# Side-chain edits in a nanobody directed at a Streptomyces ATPase domain

A glutamate stands out from a helix of the target, between a pair of leucines on one side and an arginine on the other. The target is a histidine kinase/HSP90-like ATPase domain-containing protein from Streptomyces, possibly a single domain of it, and the binder is a 120-residue nanobody.

Target sequence: MLLRTEFDAGGLPLLRSLVEEVGLRTGLAGAVRGALVQAVAEIAADAVEHGSGAGTVGIRSLDGALCCEVTEHGPGATAERSAGLGPRLAEALVTAPGAGGGRVRVHGTARGTSTTLSVPLPASATAPPATAPPAR

Starting design: EVQLVESGGGLVKPGGSLRLSCAASGFTVGDRVMAWFRQAPGKEREFVSAIGRSGSTRYADSVKGRFTISRDNAKNSLYLQMNSLRAEDTAVYYCAAYLLSYIRPAPKYWGQGTLVTVSS

All structures and outcomes here are computed, and none has been measured. Numbering is sequential along each chain and follows no antibody scheme.

In the starting model, that glutamate, target Glu21, meets binder Val33, Arg53 and Leu100, from the loops CDR1, CDR2 and CDR3 respectively. CDR3 also runs beside the target's N-terminal strand.

## Pro105 to Tyr

As a result of changing Pro105 to Tyr, much predicted affinity is lost. This CDR3 proline rests against target Leu3, Arg4 and Thr5, whereas the variant cannot be placed reliably. Tyrosine may be too bulky here, or the loop may need proline's rigidity.

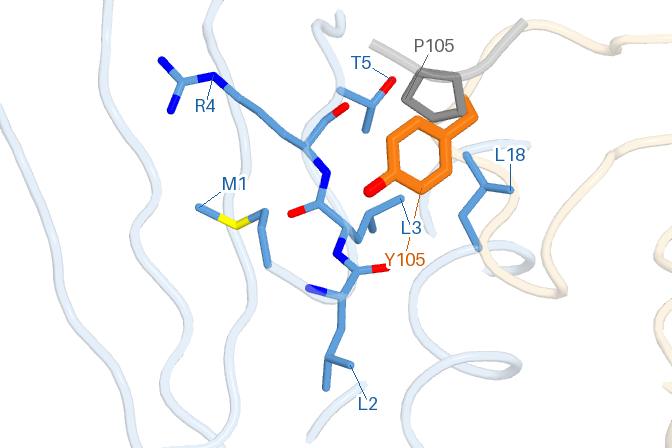
Pro105 to Tyr, laid onto the earlier pose near target Leu3, Arg4 and Thr5, with the old side chain gray, the new one orange and target residues blue. Only one of the repeated predictions is pictured each time, with dashes for its possible hydrogen bonds; a bond that most other predictions lack is treated as absent in the text.

## Arg53 to Lys

Carrying Arg53 to Lys, the binder is predicted to bind far more weakly than the best design so far. In CDR2, the arginine forms a salt bridge and a backbone hydrogen bond with target Glu21. Lysine yields no dependable pose, which suggests that positive charge alone does not satisfy this position.

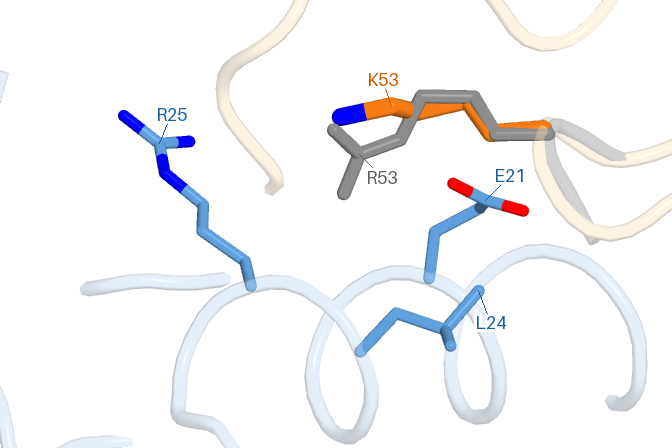
Arg53 to Lys, laid onto the earlier pose beside target Glu21, Leu24 and Arg25.

## Ile103 to Thr

Introducing Ile103 to Thr decreases the computed affinity and leaves the binding mode uncertain. This CDR3 isoleucine only grazes target Arg4, so its contacts do not explain the loss.

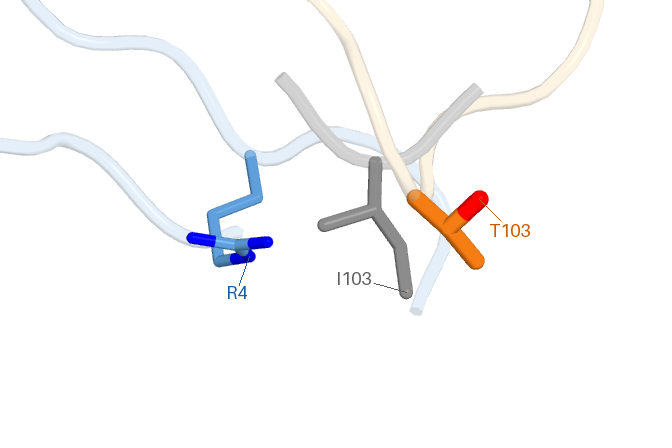
Ile103 to Thr, with target Arg4.

## Leu99 to Gly

With Leu99 changed to Gly, expected affinity falls steeply, and no clear pose emerges. The leucine has no lasting contact with the target, so the effect is probably indirect: glycine removes the side chain and frees the backbone, which could loosen CDR3.

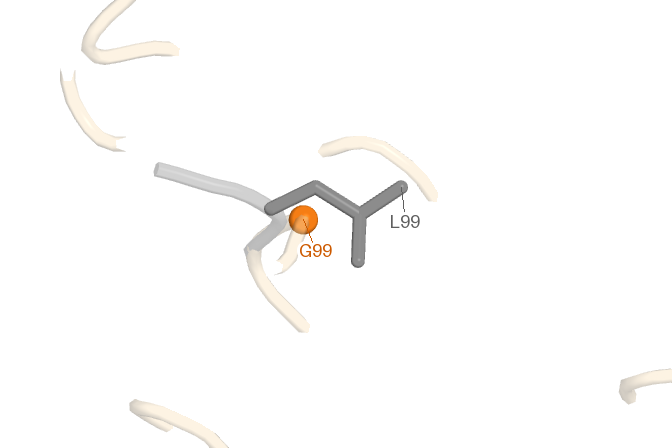
Leu99 to Gly, laid onto the earlier pose, with no target residue near enough to draw.

## Arg53 to Phe and Arg58 to Gln

With Arg53 to Phe and Arg58 to Gln, the modelled interaction is much weaker than that of the best design so far. These CDR2 arginines form salt bridges with target Glu21 and Glu20 respectively, and without them the binder has no well-defined position. Neither edit can be assigned the loss separately.

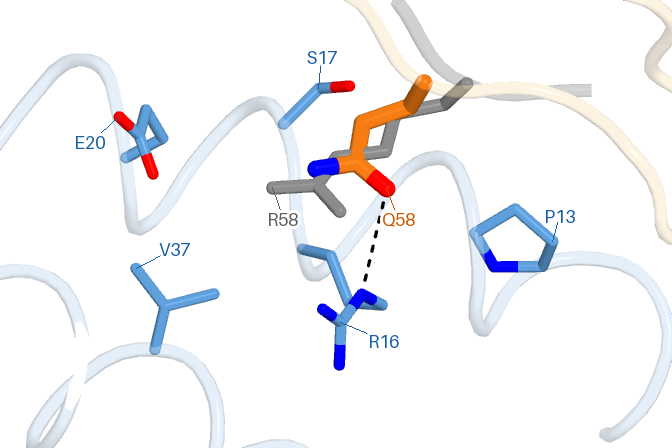
Arg58 to Gln, with target Pro13, Arg16, Ser17 and Glu20.

## Arg58 to Met

Introducing Arg58 to Met greatly decreases predicted affinity. Besides pairing with target Glu20, the arginine lies against Pro13, Ser17 and the like-charged Arg16. Methionine is also long and flexible but gives no reliable pose, so arginine's charged, hydrogen-bonding tip probably matters.

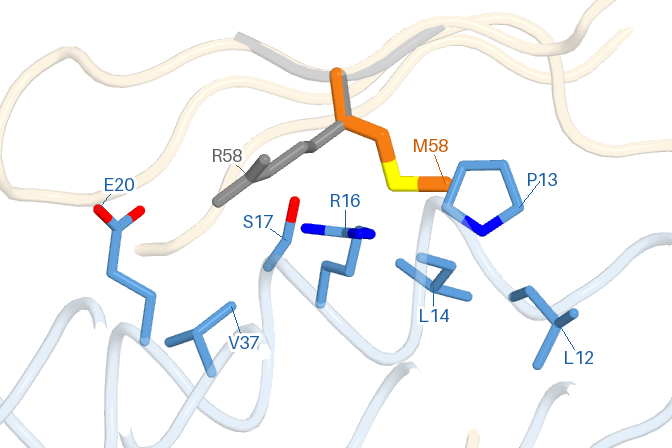
Arg58 to Met, laid onto the earlier pose among target Pro13, Arg16, Ser17 and Glu20.

## Tyr102 to Ala

As a result of changing Tyr102 to Ala, predicted affinity is gained, and this becomes the best design so far. The CDR3 tyrosine merely brushes target Arg4, and alanine makes no steady contact. Elsewhere, binder Ser54 gains a hydrogen bond to target Glu20, binder Arg58 loses its salt bridge to that residue, and Pro105 leaves target Thr5. Removing a large, little-used ring may let the binder settle differently.

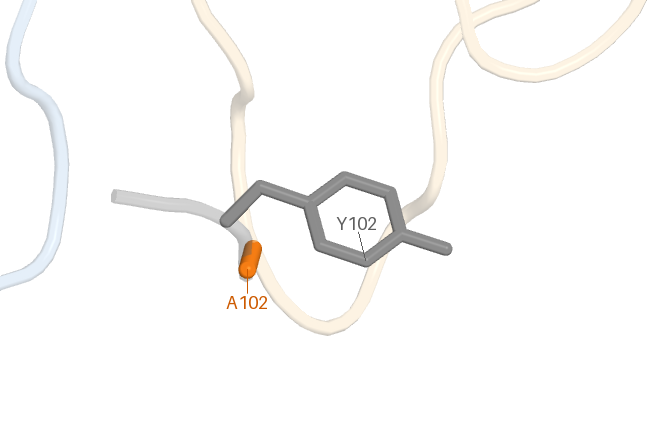
Tyr102 to Ala, with the old binder laid onto the new pose and no target residue near enough to draw.

## Val33 to Arg

Carrying Val33 to Arg, the binder is expected to bind far more weakly than the best design so far. The CDR1 valine sits against target Glu21. Arginine could in principle pair with that glutamate, yet no convincing complex forms, perhaps because the space admits only a compact side chain.

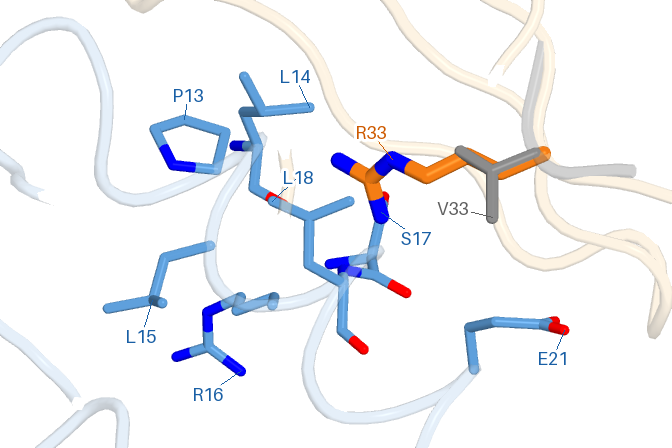
Val33 to Arg, laid onto the earlier pose near target Leu14, Ser17, Leu18 and Glu21.

## Arg58 to Gln and Tyr98 to Asn

Introducing Arg58 to Gln and Tyr98 to Asn sharply lowers computed affinity and leaves the pose unresolved. Beforehand, binder Arg58 touches target Pro13 and Arg16, while Tyr98 in CDR3 covers target Leu14 and Leu18. Both replacements are shorter and may give up packing, though their effects cannot be separated here.

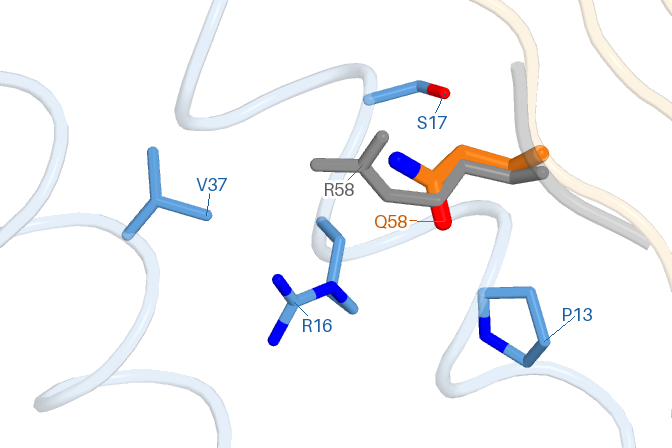
Arg58 to Gln, with target Pro13, Arg16 and Ser17.

## Arg53 to Ser

With Arg53 changed to Ser, much predicted affinity is gained, and the edit is carried forward alongside Ala102. The arginine lay against target Glu21 and Leu24 and formed a salt bridge with the glutamate. Serine instead holds Glu21 through side-chain and backbone hydrogen bonds.

Binder Val33 now reaches target Ser17, and Arg58 recovers its salt bridge with target Glu20 as Ser54 loses its hydrogen bond there. A small polar residue plausibly lets CDR2 sit more snugly on the helix, which would also fit the poor result with lysine.

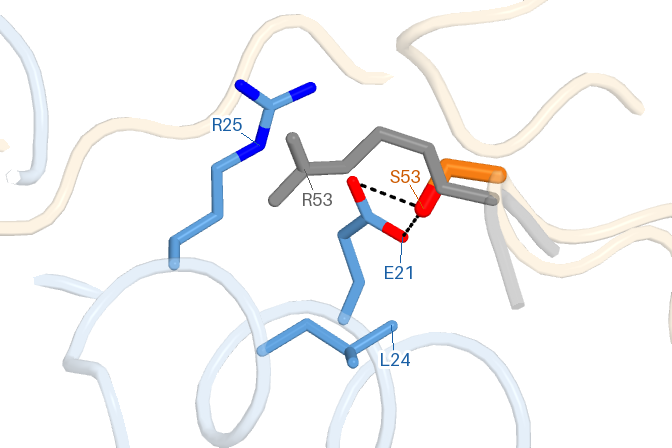
Arg53 to Ser, with target Glu21, Leu24 and Arg25.

## Arg32 to Ala and Pro107 to Lys

Carrying Arg32 to Ala and Pro107 to Lys, the binder forms a stronger modelled interaction than the best design so far, and both edits are kept. In CDR1, Arg32 placed a positive charge near target Arg25, which alanine only skims. Position 107 in CDR3 has no steady contact before or after.

Binder Leu100 and Ala106 now meet target Leu3, and Ala106 forms a backbone-to-backbone hydrogen bond with target Leu2. Relief of repulsion, a freer CDR3 or both could be responsible.

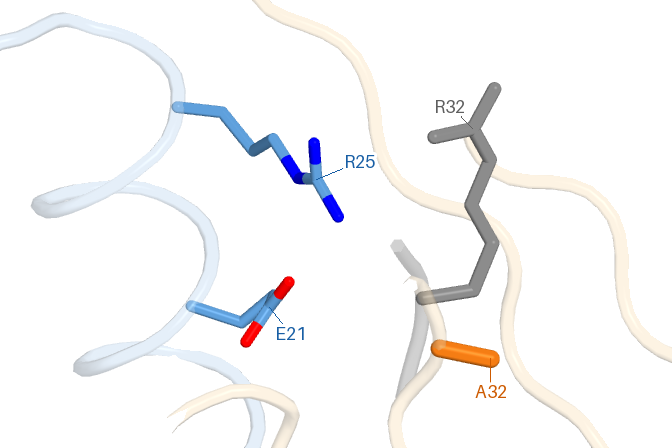
Arg32 to Ala, with target Glu21 and Arg25.

## Tyr98 to Asn

Introducing Tyr98 to Asn alone greatly decreases predicted affinity. Asparagine keeps contact with target Leu18 but no longer reaches Leu14. Binder Ala102 loses a contact with target Thr26 and Ala106 its bond to target Leu2, although Leu100 gains a backbone hydrogen bond to target Arg25. The aromatic ring appears both to cover the leucines and to position CDR3.

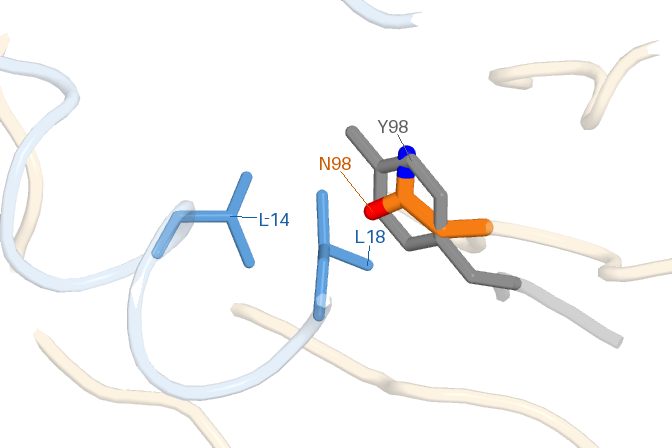
Tyr98 to Asn, with target Leu14 and Leu18.

## Gly52 to Tyr

As a result of changing Gly52 to Tyr, computed affinity drops heavily. This CDR2 glycine lies just within reach of target Glu21, and the variant has no trustworthy pose. A large ring probably crowds the loop's approach to the helix.

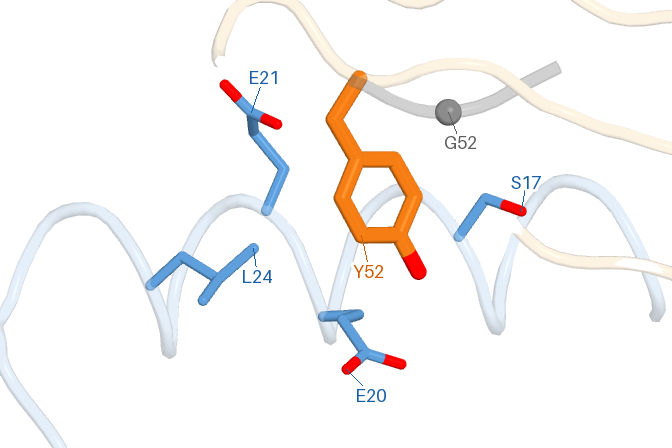
Gly52 to Tyr, with target Ser17, Glu20, Glu21 and Leu24.

## Asp31 to Glu

With Asp31 to Glu, the predicted interaction roughly matches that of the best design so far, and the edit is not kept. Either CDR1 residue hydrogen-bonds to target Arg25 through the backbone, which may explain why side-chain length matters little.

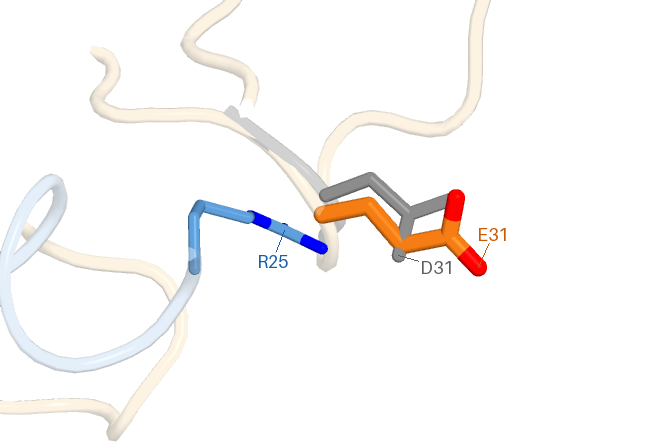
Asp31 to Glu, with target Arg25.

## Arg104 to Ile

Introducing Arg104 to Ile leaves expected affinity essentially unchanged, so arginine stays. In the starting design this CDR3 residue bonded to target Arg4 and Glu6, but by now it only grazes Met1 and Leu2. Isoleucine likewise just brushes Leu2, consistent with a position that has become peripheral.

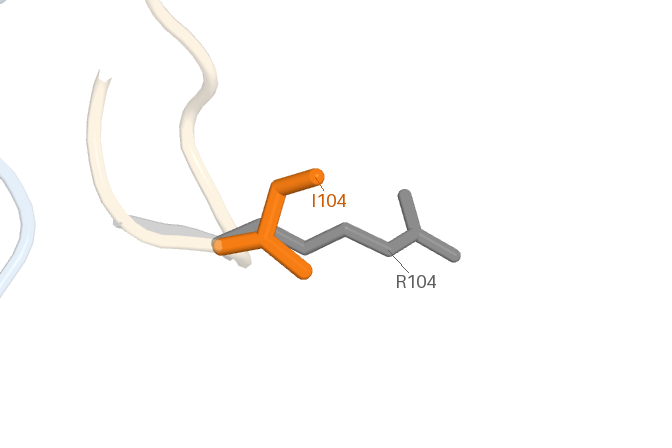
Arg104 to Ile, with no target residue near enough to draw.

## Ser54 to Lys and Leu100 to Glu

As a result of changing Ser54 to Lys and Leu100 to Glu, much predicted affinity is lost, along with any reliable pose. Binder Ser54 lightly touches target Glu20 and Leu24, while Leu100 rests against target Leu3 and Glu21. A glutamate there could sacrifice nonpolar packing and repel Glu21, but the lysine may also contribute.

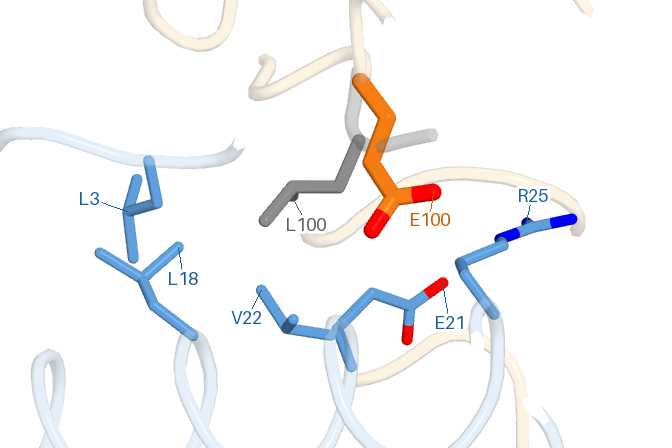
Leu100 to Glu, laid onto the earlier pose near target Leu3, Leu18, Glu21 and Arg25.

## The best design and what the target favors

The best design overall combines Arg32 to Ala, Arg53 to Ser, Tyr102 to Ala and Pro107 to Lys. It is predicted to bind far better than the start, with a confidently modelled interface.

Final design: EVQLVESGGGLVKPGGSLRLSCAASGFTVGDAVMAWFRQAPGKEREFVSAIGSSGSTRYADSVKGRFTISRDNAKNSLYLQMNSLRAEDTAVYYCAAYLLSAIRPAKKYWGQGTLVTVSS

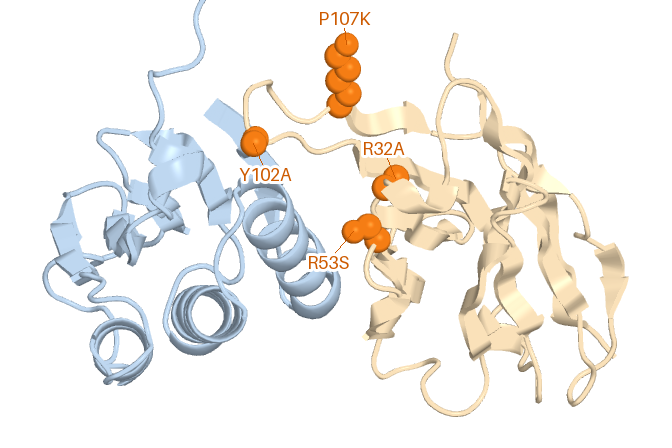
The final complex, with the target pale blue, the binder pale orange and side chains that differ from the start as orange spheres.

Along the polar part of the helix, the predictions favor a small hydrogen-bonding residue at binder position 53 facing target Glu21, with compact Val33 and Gly52 nearby. They favor arginine at 58, which pairs with target Glu20 and hydrogen-bonds to Ser17. The nonpolar patch of target Pro13, Leu14 and Leu18 takes aromatic cover from binder Tyr98 and the framework residues Phe37 and Phe47.

At the target's strand, the favored arrangement has binder Leu100 and Ala106 against Leu3, with a backbone bond to Leu2. Alanine is preferred to tyrosine at binder position 102, and a neutral residue at 32 may suit the nearby target Arg25. Positions 31 and 104 tolerate the replacements tried.

The predictions argue against bulk at binder positions 33, 52 and 105, lysine at 53, and giving up Arg58 or Tyr98, and possibly against an acid at 100. They also favor keeping Leu99 and Ile103, which hardly meet the target but may support the shape of CDR3.